# Nanobody variants against a cyanobacterial hydrogenase maturation protease

Target, a hydrogenase maturation protease from Cyanophyceae: MSQYLIIGYGNTLRGDDGVGVRVAETIATQQWPAVQVLAVHQLTPELAENIASAKGVIFVDAVPSDAATVEVQPLQPIEIEETLGHTGDPRAILSLVKVLYGCCPAAWWVLIPGRNFEFGEELSPVTEKCLQEAISIIKKFTIN

Starting nanobody, numbered sequentially: EVQLVESGGGLVQAGGSLRLSCVASGIGSSLDVMAWYRQPPGNERDWVATIVLSAAMYADSVKGRFTVSRDNAKNTLYLQMNSLEPEDTATYYCWDLRRKIWGQGTLVTVSS

All structures and effects described here were computed, and none was measured.

## L53P/R98Y

The binder's Leu53 (CDR2) grazed target Ile80, and Arg98 (CDR3) hydrogen-bonded to the backbone of target Val99. With L53P/R98Y introduced, predicted affinity fell sharply. No reliable pose emerged, so neither mutation could be singled out.

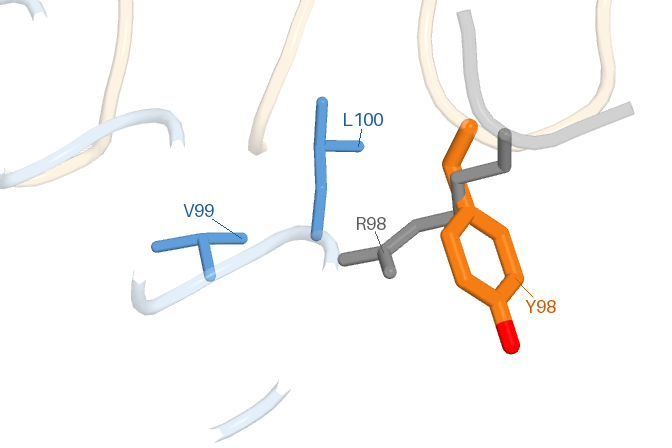
R98Y beside target Val99 and Leu100, with the old side chain gray, the new one orange and target residues blue. Each close-up shows one of several predicted models, with close polar atoms joined by dashes; the description keeps to bonds found in a majority of the models.

## L53F/L97E

L53F was paired with a mutation of CDR3 Leu97, which rested against target Leu96 and Leu100. In terms of binding, the variant was predicted to be far inferior to the parent. Its placement was uncertain. Burying a carboxylate among leucines would be costly, although Phe53 may also have contributed.

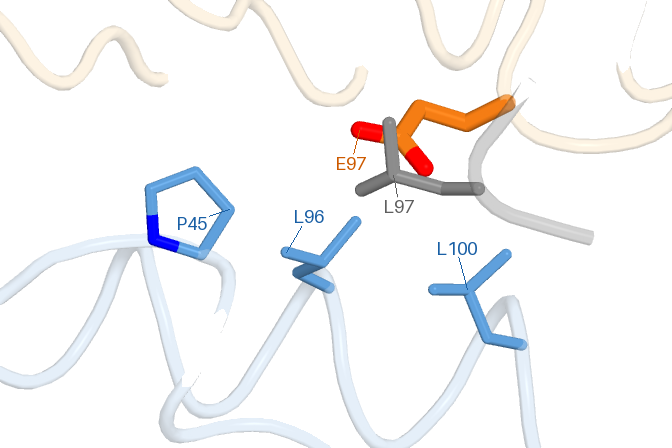
L97E with target Pro45, Leu96 and Leu100.

## R98Y/K100F

Aromatics replaced Arg98, the partner of target Val99, and Lys100, which formed a salt bridge with target Glu49. The variant was flagged as probably much looser than the parent. It found no convincing pose. Losing both polar links was a possible cause.

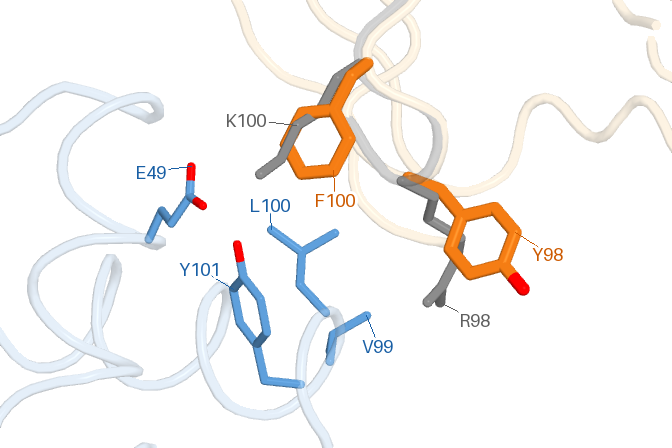
R98Y/K100F laid onto the earlier design's pose, with target Glu49, Val99, Leu100 and Tyr101.

## L53I/K100I

Isoleucine replaced both Leu53, lightly touching target Ile80, and Lys100, paired with target Glu49. Per the model, L53I/K100I probably impaired recognition. Ile53 settled against target Ile80 and Val99, but Ile100 made no lasting contact. Target Thr87 traded packing with binder Trp47 for a hydrogen bond with binder Lys63. The lost salt bridge may have outweighed the gains.

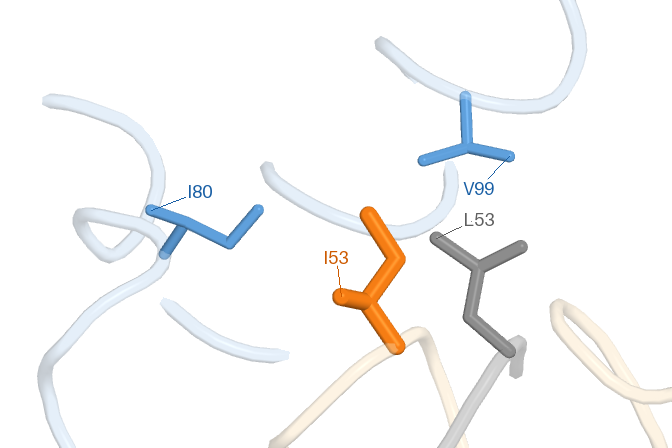
L53I with target Ile80 and Val99.

## V33Q/Y58F

The binder's Val33 (CDR1) lay against target Leu100, and Tyr58 (CDR2) brushed target Thr87. Given V33Q/Y58F, the variant was expected to fall short of the parent. It docked differently, with Gln33 on target Trp109 and Phe58 lacking a steady partner. A longer, polar side chain may have fitted poorly beside Leu100.

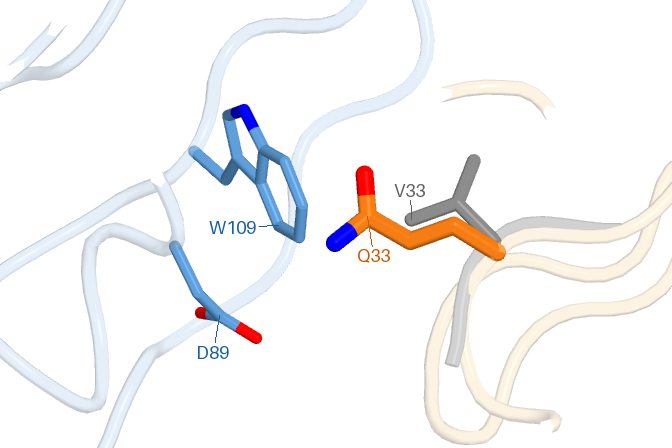
V33Q with target Asp89 and Trp109, the old binder laid onto the new pose.

## T50Y/A56K

In CDR2, Thr50 only skimmed target Pro45, and Ala56 target Leu84. Predicted affinity after T50Y/A56K stood above that of the parent, and both mutations were carried forward. Tyr50 packed against Pro45 and Leu84, and binder Met57 gained target His86, while Lys56 stayed marginal. The ring plausibly covered nonpolar surface beyond threonine's reach, though it was not tested alone.

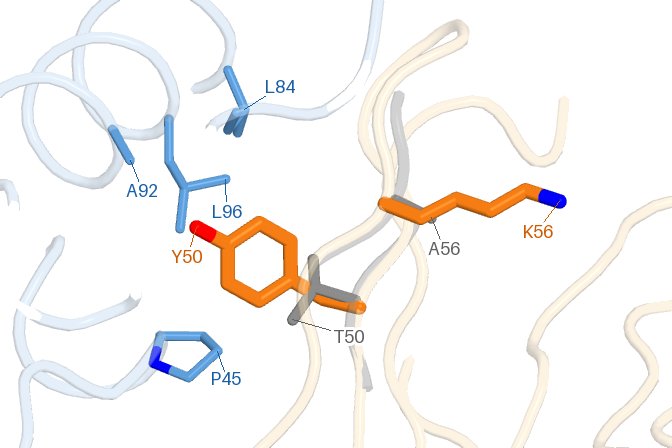
T50Y/A56K with target Pro45, Leu84, Ala92 and Leu96.

## A55I

The binder's Ala55 (CDR2) sat against target Leu84. With A55I introduced, modelled affinity rose, and this variant became the parent. Ile55 reached target Ile78 and Ala92, suggesting that the larger hydrocarbon filled a nonpolar site better.

Nearby contacts shifted too. Binder Tyr50 gained a hydrogen bond to the backbone of target Ile93, and Ser54 met target Glu81. Met57 moved from target Leu84 and His86 to Ala92, and Trp47 left target Thr87.

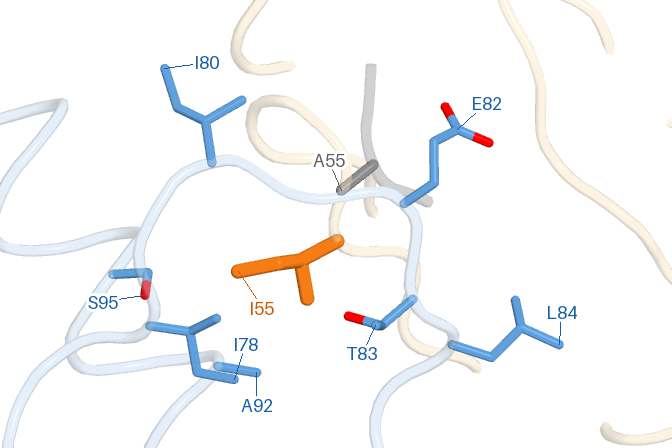
A55I with target residues including Ile78, Ile80, Leu84 and Ala92.

## L53H/R98E

Leu53 now leaned on target Val99, while Arg98 bonded to that residue's backbone and touched target Leu100. For binding, L53H/R98E was predicted to be on par with the parent, which was retained. His53 only grazed Val99, and Glu98 kept the Leu100 contact without the hydrogen bond. Binder Val33 and Leu97 lost target Leu100 and Pro45, respectively. A new hydrogen bond from binder Asp60 to target His41 may have compensated.

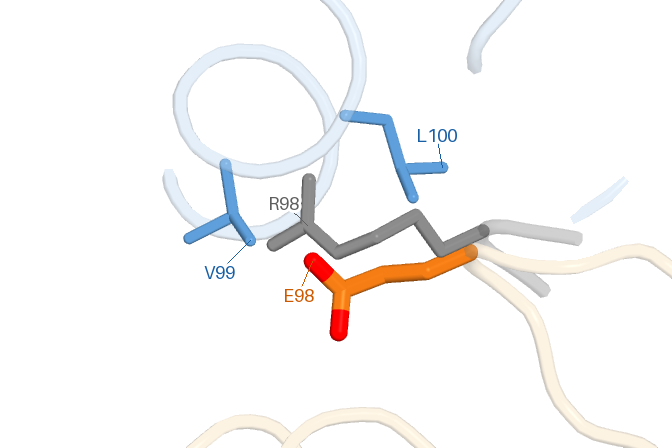
R98E with target Val99 and Leu100.

## V33A/M57S

Smaller residues replaced Val33, against target Leu100, and Met57, against target Ala92. The variant was flagged as probably tighter than the parent, and both mutations were kept. Ala33 and Ser57 touched the target only lightly, but binder Tyr50 gained packing with target Ala92 and Leu96, and binder Leu97 with Leu96. Trimming one or both side chains seemingly let their neighbours seat more closely.

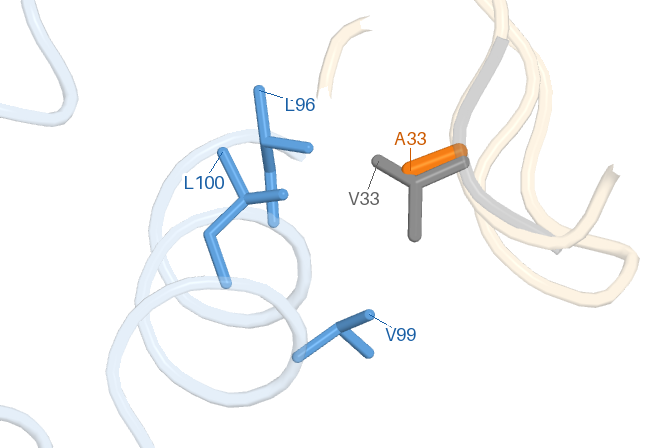
V33A with target Leu96, Val99 and Leu100.

## D32E/Y50R

Asp32 (CDR1) brushed target Val99. Tyr50 lay against target Pro45, Ala92 and Leu96 and bonded to the Ile93 backbone. Per the model, D32E/Y50R probably impaired recognition severely. Glu32 packed against Val99. Arg50 kept Pro45 and bonded to the backbone of target Leu43, but gave up tyrosine's other partners, and binder Leu97 lost target Leu100. A flexible, charged chain probably suited this largely nonpolar site poorly.

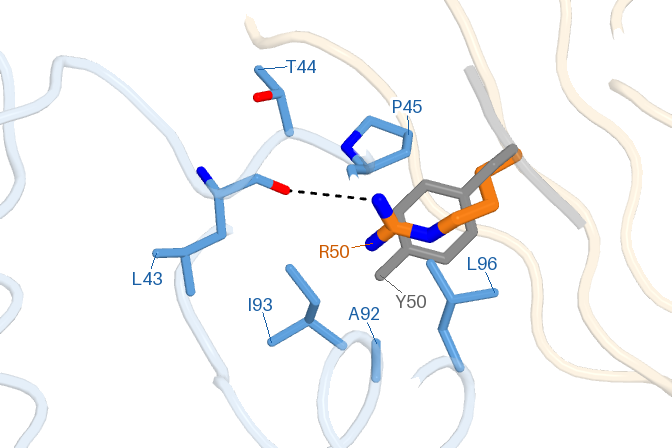
Y50R with target Leu43, Pro45, Ala92, Ile93 and Leu96.

## Y50T/I55A

These reversions removed Tyr50 from its site between target Pro45 and Leu96, and Ile55 from target Ile78 and Ala92. The variant was expected to fall far short of the parent. Thr50 held only Pro45, and Ala55 lay against target Ile80 and Leu84. Binder Ser57 and Lys100 picked up contacts, while Leu53 and Asp60 lost some. Removing both large side chains likely left the nonpolar surface poorly covered.

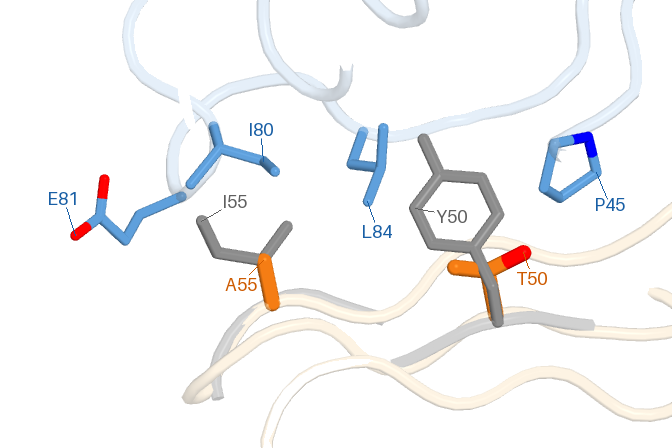
Y50T/I55A with target Pro45, Ile80, Glu81 and Leu84, the old binder laid onto the new pose.

## L31T/Y50T

Leu31 (CDR1) had no steady partner, whereas Tyr50 spanned target Pro45, Ala92, Ile93 and Leu96. Predicted affinity after L31T/Y50T stood below that of the parent. Thr31 likewise made no lasting contact, and Thr50 merely skimmed Pro45, making the missing ring the likelier cause.

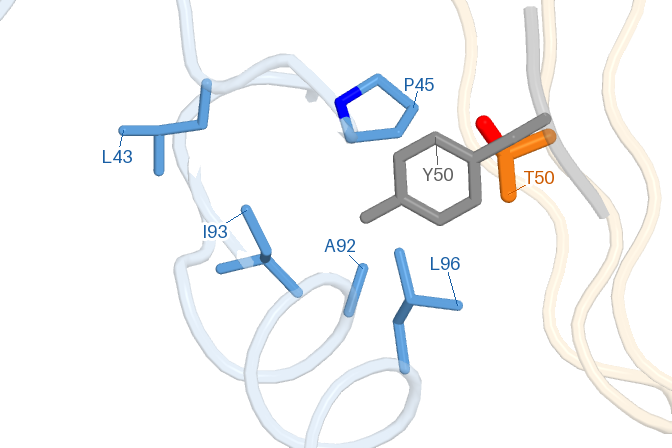
Y50T with target Pro45, Ala92, Ile93 and Leu96.

## S57K

The binder's Ser57 lightly touched target Ala92. With S57K introduced, computed affinity fell. Lys57 packed against Ala92 and hydrogen-bonded to the backbone of target Thr87, but binder Tyr50 lost Ala92 and Leu96. Tyr50 had also lacked that packing alongside Met57, suggesting that a long side chain here crowded the ring.

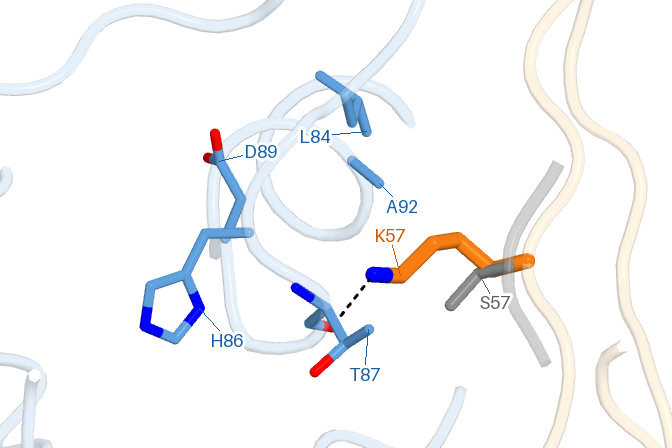
S57K with target Leu84, His86, Thr87, Asp89 and Ala92.

## A33P/Y50I

Ala33 grazed target Leu96, Val99 and Leu100, while Tyr50 stretched from target Pro45 to the Ala92–Leu96 helix. As a binder, A33P/Y50I was predicted to be far inferior to the parent. Pro33 pressed more closely on alanine's partners. Ile50 kept Pro45 and Leu96 but lost Ala92 and the Ile93 hydrogen bond, and binder Trp47 and Leu97 also shed contacts. Hydrophobicity alone may not have sufficed at position 50, though proline could also have distorted CDR1.

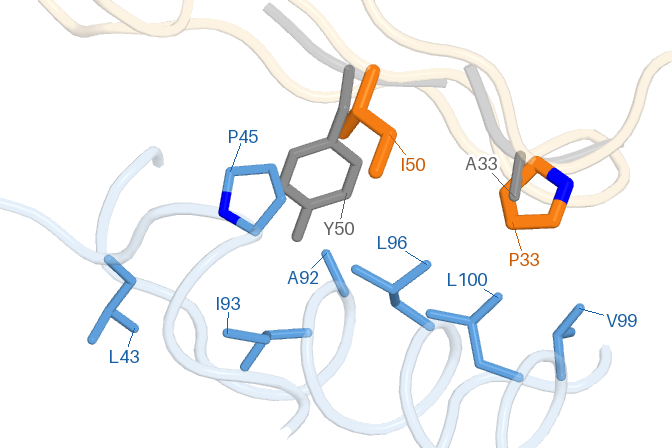
A33P/Y50I with target Pro45, Ala92, Leu96, Val99 and Leu100.

## Y50F/L97A

Tyr50 hydrogen-bonded to the backbone of target Ile93, and Leu97 covered target Pro45, Leu96 and Leu100. The variant was flagged as probably looser than the parent. Phe50 packed against Pro45, Ala92 and Ile93, losing Leu96 and the hydrogen bond, while Ala97 retained only Leu100. Binder Lys100 regained its salt bridge with target Glu49. Either the missing hydroxyl or the reduced packing could have explained the decline.

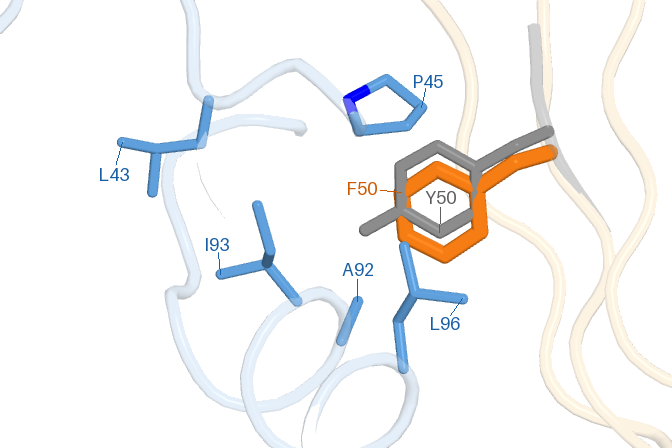
Y50F with target Pro45, Ala92, Ile93 and Leu96.

## Y50T/I55T

Threonine replaced Tyr50, between target Pro45 and Leu96, and Ile55, against target Ile78 and Ala92. Per the model, Y50T/I55T probably impaired recognition. Thr50 scarcely reached Pro45, and binder Leu97 lost target Leu100. Thr55 touched target Ile80 and Ala92 and hydrogen-bonded to the Ile80 backbone. The decline resembled that of L31T/Y50T and was milder than that of Y50T/I55A, so threonine may have substituted for Ile55 better than alanine did.

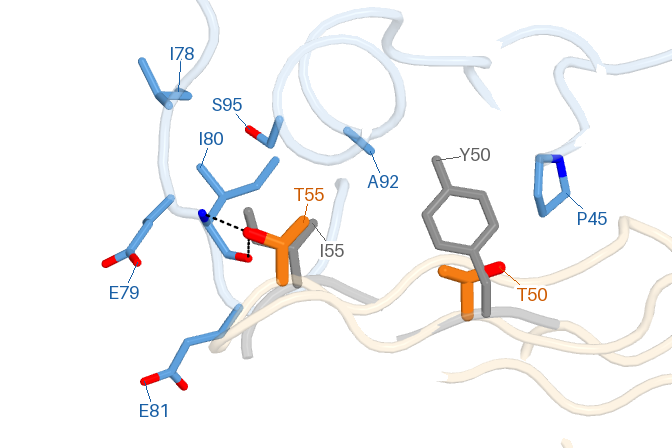
Y50T/I55T with target Pro45, Ile78, Ile80 and Ala92.

## Y50P

Tyr50 alone, with its contacts to target Pro45, Ala92, Ile93 and Leu96, was replaced. Given Y50P, the variant was expected to bind far more weakly than the parent. No dependable pose was obtained. Besides removing the ring and hydroxyl, proline may have disrupted the binder's β-strand.

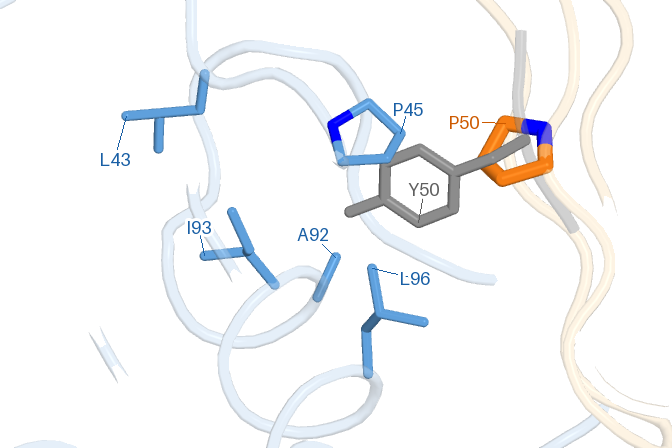
Y50P with target Pro45, Ala92, Ile93 and Leu96.

## R98P

Arg98 rested on target Val99 and bonded to its backbone. Predicted affinity after R98P stood below that of the parent. Pro98 touched target Leu100 instead, and binder Leu97 lost that contact. Because L53H/R98E had given up the same hydrogen bond without an evident penalty, proline's constraint on CDR3 was a plausible cause.

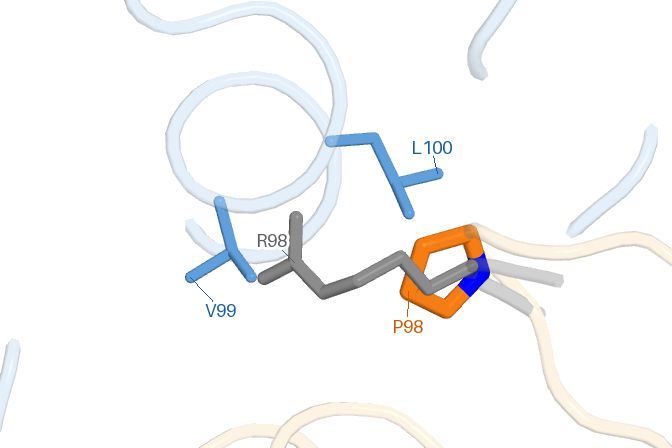
R98P with target Val99 and Leu100.

## V33A/T50Y/A55I/A56K/M57S

The best design carried these mutations and was predicted, with a confidently modelled interface, to bind far better than the starting nanobody.

Final sequence: EVQLVESGGGLVQAGGSLRLSCVASGIGSSLDAMAWYRQPPGNERDWVAYIVLSIKSYADSVKGRFTVSRDNAKNTLYLQMNSLEPEDTATYYCWDLRRKIWGQGTLVTVSS

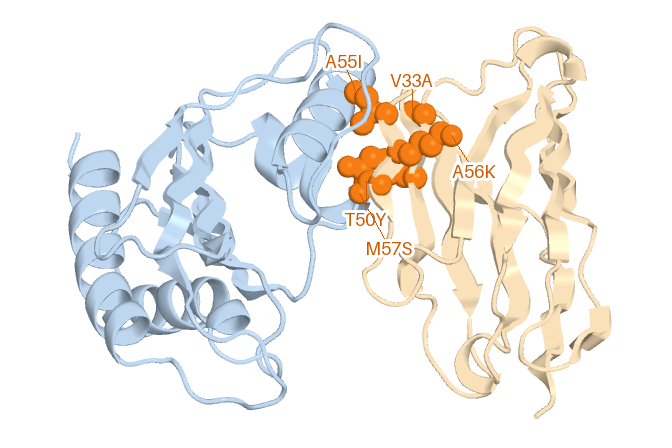
The final complex, with the target pale blue, the binder pale orange and side chains that differ from the start as orange spheres.

The predictions favored close coverage of the target's nonpolar surface around Pro45 and the Ala92–Leu100 helix. At binder position 50 they preferred tyrosine, which combined broad packing with a hydrogen bond to the target's Ile93 backbone. Position 55 suited isoleucine, reaching target Ile78 and Ala92. Binder Val52, Leu53 and Leu97 extended the hydrophobic cover, and small residues at 33 and 57 appeared to leave room for it.

Around this core, framework Trp47 lay against target Gln42, Thr44 and Pro45. Binder Tyr37 hydrogen-bonded to target Glu46, Asp60 to His41 and Gln42, and Arg98 to the Val99 backbone, although that last bond seemed dispensable.

The clearest things to avoid were proline at 50 or 98 and lysine at 57. Evidence from paired mutations also argued against other replacements for Tyr50, alanine at 55, a small or charged residue at 97, glutamine at 33 and hydrophobic replacements for Lys100. New contacts were a poor guide when they came at the expense of packing by Tyr50 or Leu97.